# Nanobody mutations against a JAB domain-containing protein

The target is a JAB domain-containing protein from unclassified Candidatus Bathyarchaeota.

Target sequence: MEVLVDRGLLEEMLAFAKERHPKEAVMLLRGSVDREAITIKDYLFPPFATTNSISASYPIHMLPIDFSIVGSAHSHPSGSLEQSTQDIHNIYGRISLLMAYPYGLGDVVAYNKQAERLVIRVTG

Starting nanobody, numbered sequentially: QVQLVESGGGVVQAGGSLRLSCAASGSTSSINSMAWYRQAPGNVRRLVAAIRIRTGDTNYEDSVRGRFTISRDNAENTVSLQMNSLKPEDTAIYYCNVRLIDGEEIGGDFSWGQGTQVTVSS

Predicted structure:
């Protein structure tokens, strides 16, 4: 199982993480899943991360059901590509993408729900 | 596969200098960047400095900017960290790290070296 992503899309996500630095960036990943790959086709921002004081348990229930969401992405201003304990317990969807300072193409890693690294193939 | 060996650590007085070296061996043609991280006791590893091999672009943690210089020598596969004006808060184990891009594939190996201790006494 590998992760497919367009080069331009990945560079846009990395640019956003760089702009937010040293604050964390958080995104939901929209895409598709087949037997061989998870394809990331778009990203969007979680609706409750920026504007709402609803408790953490409420944001999940407030999200629309969207079967095209395949995972999430967040940034590590520390530069670490390793998942924290909190990262492991908070995986949303099938994959978690980590973008680490200094946010170049080589500063990205994907994990599945078992905290196993996935190969990322950059297309385009 | 890339193997990393750090050297150059030691004990130094505050205000002193040290130069760390990291030699990479093995399948080094895919190295995209090389970096130094440090870990003080009870803390996570944090980026100190990074250099992108193709462009030479460097990035530094704010607390070391202007005092530390990361460089790669012309023989490639070796990165150095010149640490000047050392402070006691720079005391940590320093680790070398590489990041690989192999064609269109990323998220590969980000293995660590064994680390080298730097101790700055006041």
């Amino acid at each position: 199982m590998e992760v497919l992503v367009d080069r331009g899309l990945l560079e846009e996500m990395l640019a956003f993480a760089k702009e937010r630095h040293p604050k964390e960036a958080v995104m939901l990943l929209r895409g598709s899943v087949d037997r061989e790959a998870i394809t990331i086709k778009d990203y969007l921002f979680p609706p409750f991360a920026t504007t709402n004081s609803i408790s953490a348990s409420y944001p999940i229930h407030m999200l629309p059901i969207d079967f095209s969401i395949v995972g999430s992405a967040h940034s590590h201003p520390s530069g670490s590509l390793e998942q924290s304990t909190q990262d492991i317990h908070n995986i949303y969807g099938r994959i978690s993408l980590l973008m680490a300072y200094p946010y170049g193409l080589g500063d990205v890693v994907a994990y599945n729900k078992q905290a196993e690294r996935l190969v990322i193939r950059v297309t385009g | 596969q890339v193997q990393l060996v750090e050297s150059g650590g030691g004990v130094v007085q505050a205000g002193g200098s040290l130069r760390l070296s990291c030699a990479a061996s093995g399948s080094t043609s895919s190295i995209n960047s090389m970096a130094w991280y440090r870990q003080a006791p009870g803390n996570v590893r944090r980026l100190v400095a990074a250099i992108r091999i193709r462009t030479g672009d460097t990035n530094y943690e704010d607390s070391v900017r202007g005092r530390f210089t990361i460089s790669r020598d012309n023989a490639e596969n070796t990165v150095s960290l010149q640490m000047n004006s050392l402070k006691p808060e720079d005391t940590a184990i320093y680790y070398c790290n590489v990041r690989l891009i192999d064609g269109e594939e990323i998220g590969g190996d980000f293995s660590w070296g064994q680390g080298t201790q730097v101790t700055v006494s006041s």

All structures and changes in binding here are computed predictions, and none has been checked by measurement.

## CDR1 and the CDR3 backbone

The first candidate is S33D/G107V. Binder S33 in CDR1 has no lasting target contact, and G107 in CDR3 grazes target V108. Computed binding goes down. The model cannot place the variant reliably, so contacts offer no explanation, and neither mutation can be blamed alone.

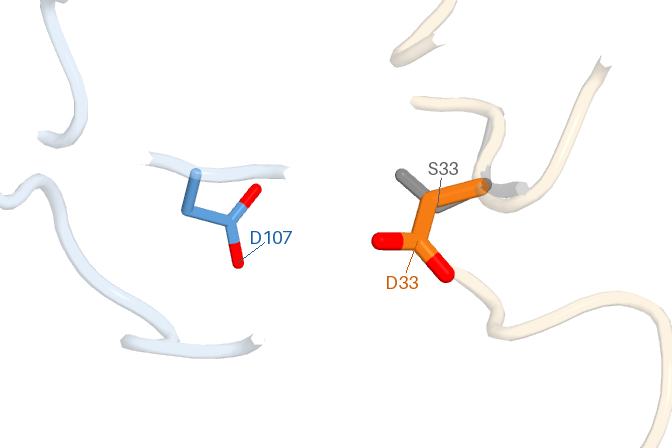
S33D is overlaid on the earlier pose near target D107, with the old side chain gray, the new one orange and target residues blue. In every panel, a dashed line is a polar contact in that particular model; a bond that most other predictions lack is treated as absent in the text.

G107P changes only that glycine beside target V108. It is predicted to be very harmful, and the starting design remains the parent sequence. No dependable pose emerges, but proline restricts backbone angles and lacks an amide hydrogen, so it may distort CDR3.

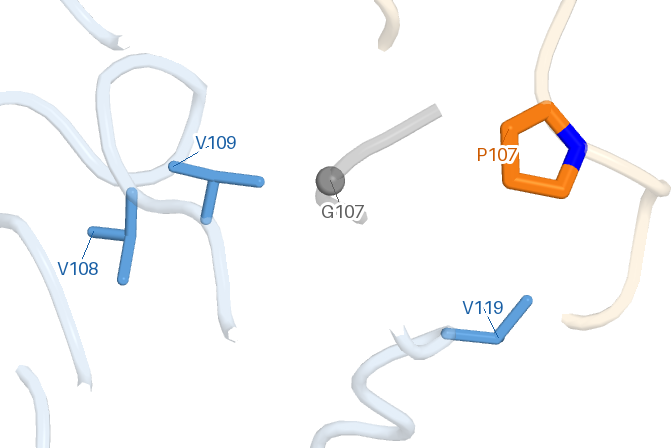
G107P is overlaid on the earlier pose beside target V108, V109 and V119.

## CDR2 and the middle of CDR3

A50L enlarges a CDR2 alanine that makes no consistent contact. The calculation strongly favors it, and it joins the parent sequence. The leucine rests against target P102, probably covering a nonpolar surface that alanine is too short to reach.

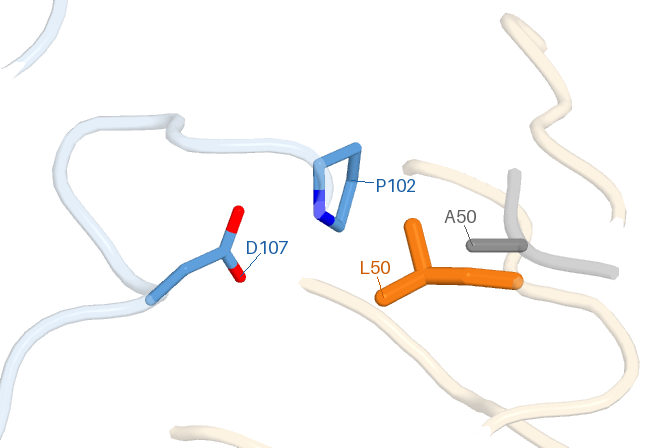
A50L is shown with target P102 and D107.

R52N/I101L replaces a CDR2 arginine that forms a salt bridge with target D107 and a CDR3 isoleucine lying against target L105 and G106. Computed binding holds level, and the pair is not kept. N52 has no regular partner, and L101 only brushes target L105. Elsewhere, binder Y37 and F110 lose packing while R99 and W112 gain hydrogen bonds, so gains may offset losses.

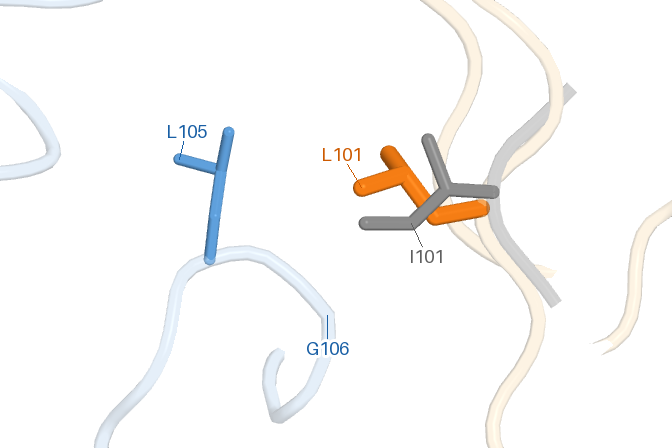
I101L is shown with target L105 and G106.

E104D shortens a CDR3 residue whose backbone hydrogen-bonds to that of target V122. The mutation is predicted to be harmless but no help, so the parent sequence stands. Aspartate keeps the bond, which presumably depends little on side-chain length.

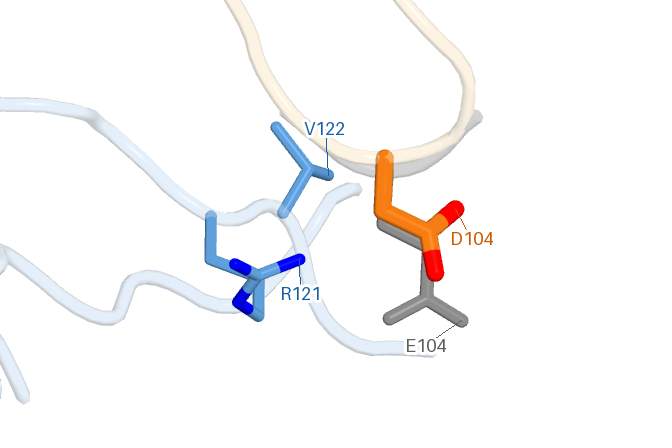
E104D appears beside target R121 and V122.

R52Y/D102Y alters the arginine paired with target D107 and a CDR3 aspartate with no stable contact. By the model, this candidate is more likely to bind, and both mutations carry forward. Y52 lies against target P102 and hydrogen-bonds to target D107 and the backbone of target G104, while binder Y102 finds no steady partner. A ring bearing a hydroxyl could suit that mixed surface, but neither mutation is tested alone.

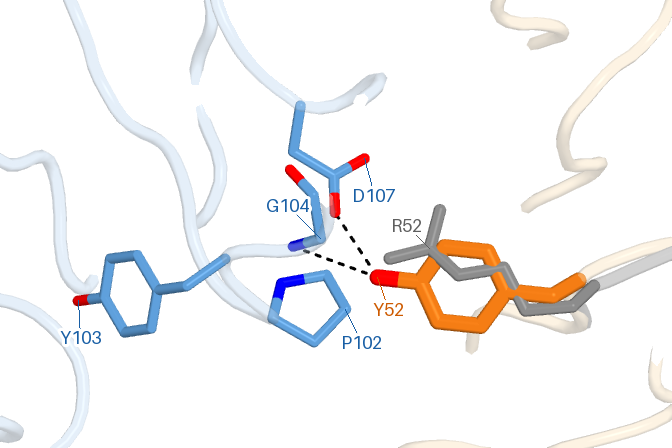
R52Y is shown with target P102, Y103, G104 and D107.

I106V trims a CDR3 residue that sits against target I120 and V122 and pairs its backbone with that of I120. The calculation is indifferent, and isoleucine stays. Valine preserves these contacts and also meets target L105, suggesting that either branched hydrophobic residue fits.

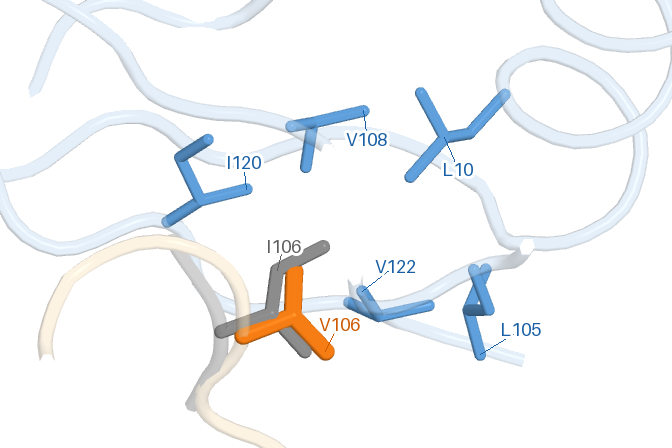
I106V appears among target L10, L105, V108, I120 and V122.

## Around target D107

R99W changes the base of CDR3, where arginine forms a salt bridge with target D107, presses against it and target L81, and hydrogen-bonds to the backbone of target G79. Computed binding drops sharply, so arginine stays. The variant has no trustworthy pose, though a rigid, neutral ring plausibly cannot replace a flexible, positive side chain here.

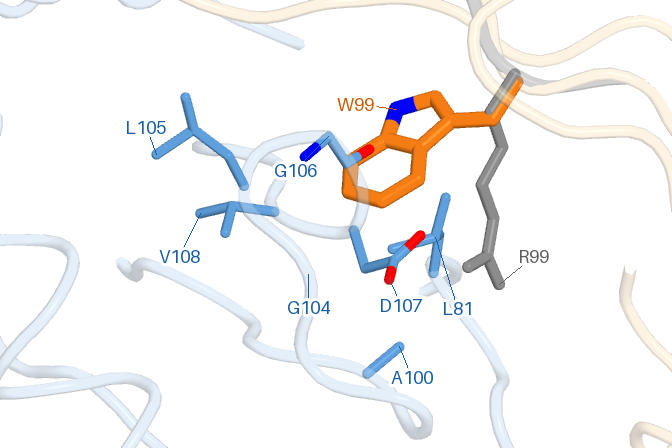
R99W is overlaid on the earlier pose near target L81, G106 and D107.

Y52E puts an acid in place of the CDR2 tyrosine touching target P102, G104 and D107. It is predicted to be harmless, without benefit, and is not adopted. Glutamate holds no lasting contact, and binder R99 loses its bond to target G79 and its packing against D107. The contacts do not explain this tolerance, which casts doubt on Y52 as the source of the earlier gain.

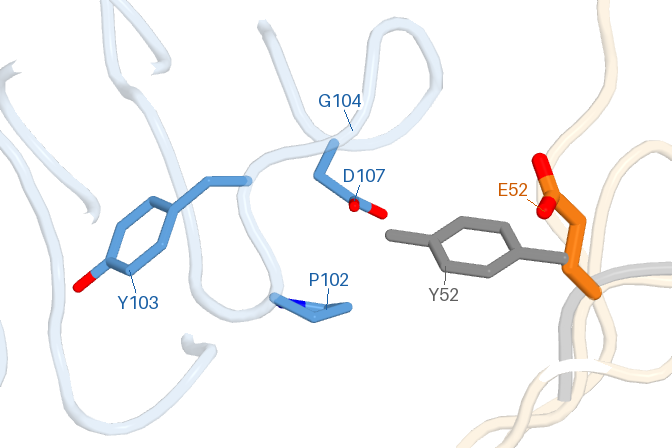
Y52E is shown with target P102, Y103, G104 and D107.

R99I gives a smaller, nonpolar side chain to the position contacting target G79, L81 and D107. The calculation strongly disfavors it, and it is dropped. Again the model settles on no clear pose. Since both tryptophan and isoleucine fare badly, bulk alone is an unlikely cause, and arginine's charge and reach probably matter.

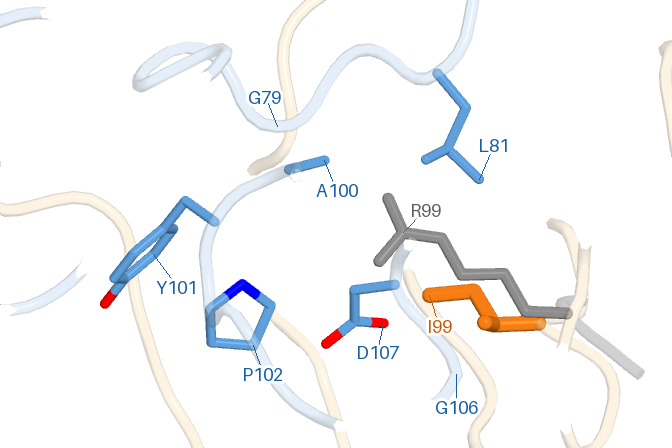
R99I is overlaid on the earlier pose near target G79, L81 and D107.

## CDR3 beside target L81, R117 and V119

G107M adds a side chain where the binder's glycine lightly touches target V108, V109 and L118. Computed binding is essentially unchanged, so glycine remains. Methionine leans on target V119, and binder I106 gains packing, while binder F110 leaves target R117. There seems to be room here, which points to backbone restriction as proline's problem.

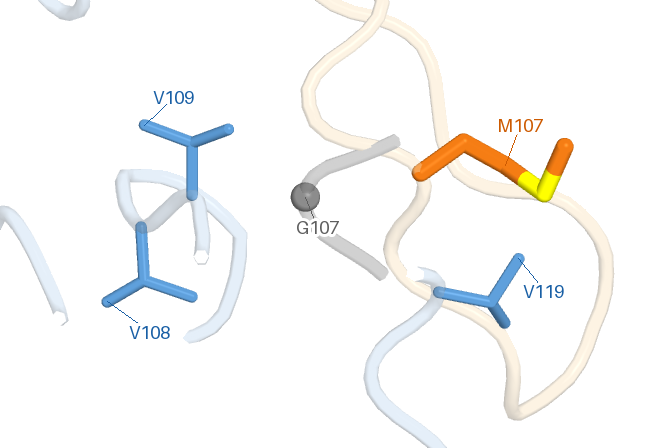
G107M appears beside target V108, V109 and V119.

D109S removes a charge from a CDR3 position with no persistent contact. The model finds binding about equally likely, and the mutation is set aside. Serine also stays clear of the target, which may explain the tolerance. Binder R99 again loses its bond to target G79 at no evident cost.

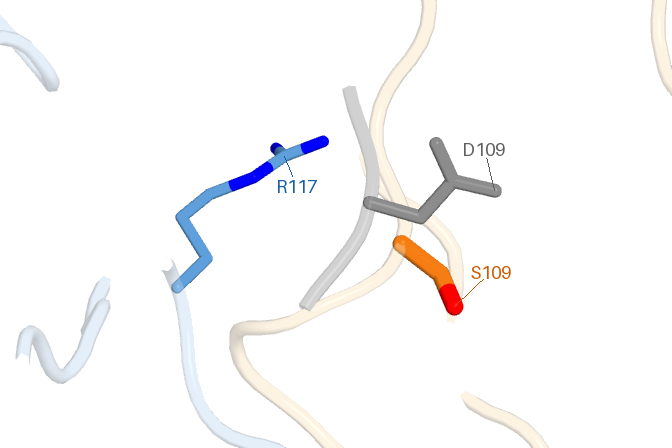
D109S is shown with target R117.

F110Q swaps a CDR3 ring packed against target L81, V109 and R117 for a polar amide. Computed binding goes up, and this becomes the parent sequence. Glutamine keeps only the L81 contact, but the binder's backbone gains hydrogen bonds from G107 to target R117 and from G108 to the backbone of target V108. Removing the ring may let the loop settle closer, outweighing packing lost by binder N59 and R99.

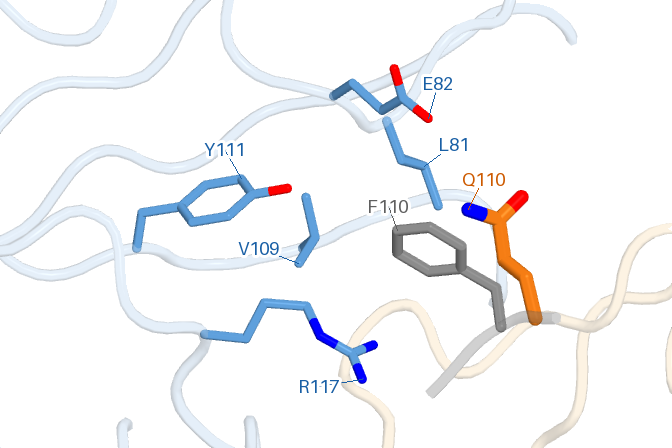
F110Q appears among target L81, E82, V109, Y111 and R117.

D109Y replaces the binder aspartate that now skims target R117. The predicted effect is neutral, leaving the parent sequence as it is. Tyrosine packs against that arginine, and binder I101 and Q110 gain contacts, while binder E105 loses packing with target R121. Added contact here apparently brings little net benefit.

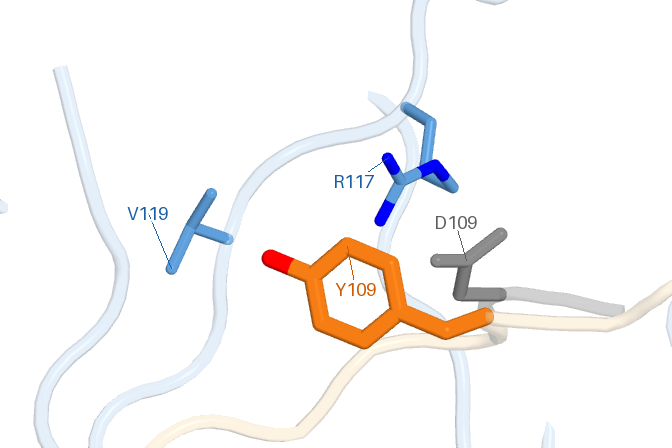
D109Y is shown with target R117 and V119.

G107W places a large ring on the binder residue whose backbone bonds to target R117. The calculation neither favors nor disfavors it, and it is not retained. Tryptophan keeps that bond and rests on target V119, and binder D109 forms a salt bridge with target R117. Losing binder G108's backbone bond and binder I106's packing against target I120 may cancel these gains.

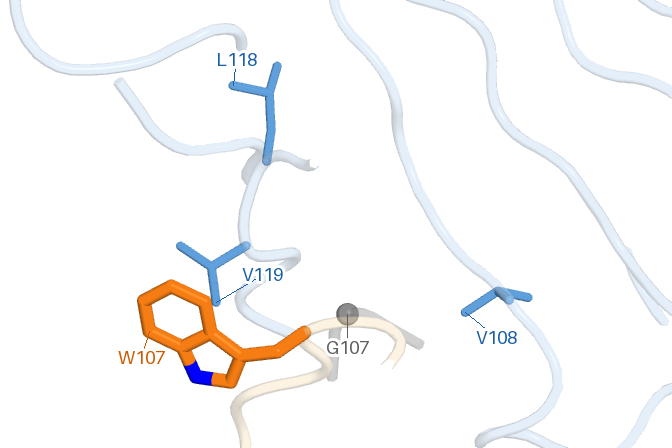
G107W appears beside target V108, L118 and V119.

Q110N shortens the binder amide lying against target L81. It is predicted to be harmful, so glutamine stays. Asparagine only grazes target L81 and R117, and the backbone bonds from binder G107 to target R117 and binder G108 to target V108 disappear. Glutamine's extra length probably helps seat the loop.

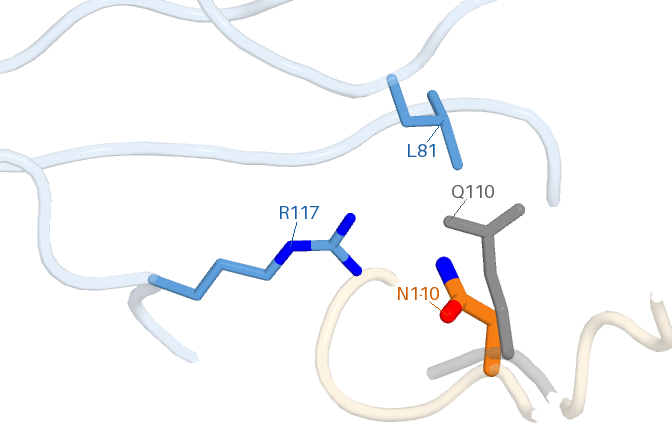
Q110N is shown with target L81 and R117.

## The whole interface

The best design carries A50L/R52Y/D102Y/F110Q. By the model, it is far more likely to bind than the start, and its interface is predicted with confidence.

Final sequence: QVQLVESGGGVVQAGGSLRLSCAASGSTSSINSMAWYRQAPGNVRRLVALIYIRTGDTNYEDSVRGRFTISRDNAENTVSLQMNSLKPEDTAIYYCNVRLIYGEEIGGDQSWGQGTQVTVSS

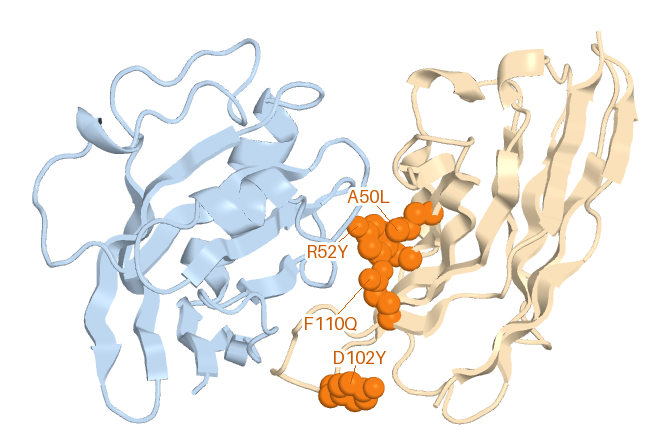
The final complex shows the target in pale blue, the binder in pale orange and the mutated side chains as orange spheres.

The predictions most clearly favor arginine at binder position 99, paired with target D107, and leucine at 50, against target P102. At 110 they prefer glutamine to phenylalanine or asparagine, apparently because it reaches target L81 while letting the neighboring backbone bond. Tyrosines at 52 and 102 are favored together, although 52 also accepts glutamate.

Much of the modelled interface runs through backbone hydrogen bonds. Binder framework residues Y37, L47 and Y60, never mutated here, hold target G79, S78 and Y101, while binder positions 104 and 106 pair with target V122 and I120. Either acid serves at 104, and isoleucine or valine at 106. Methionine or tryptophan at 107 and serine or tyrosine at 109 bring no computed gain.

The predictions argue against hydrophobic replacements for binder R99, proline at 107, the shorter amide at 110 and the S33D/G107V combination.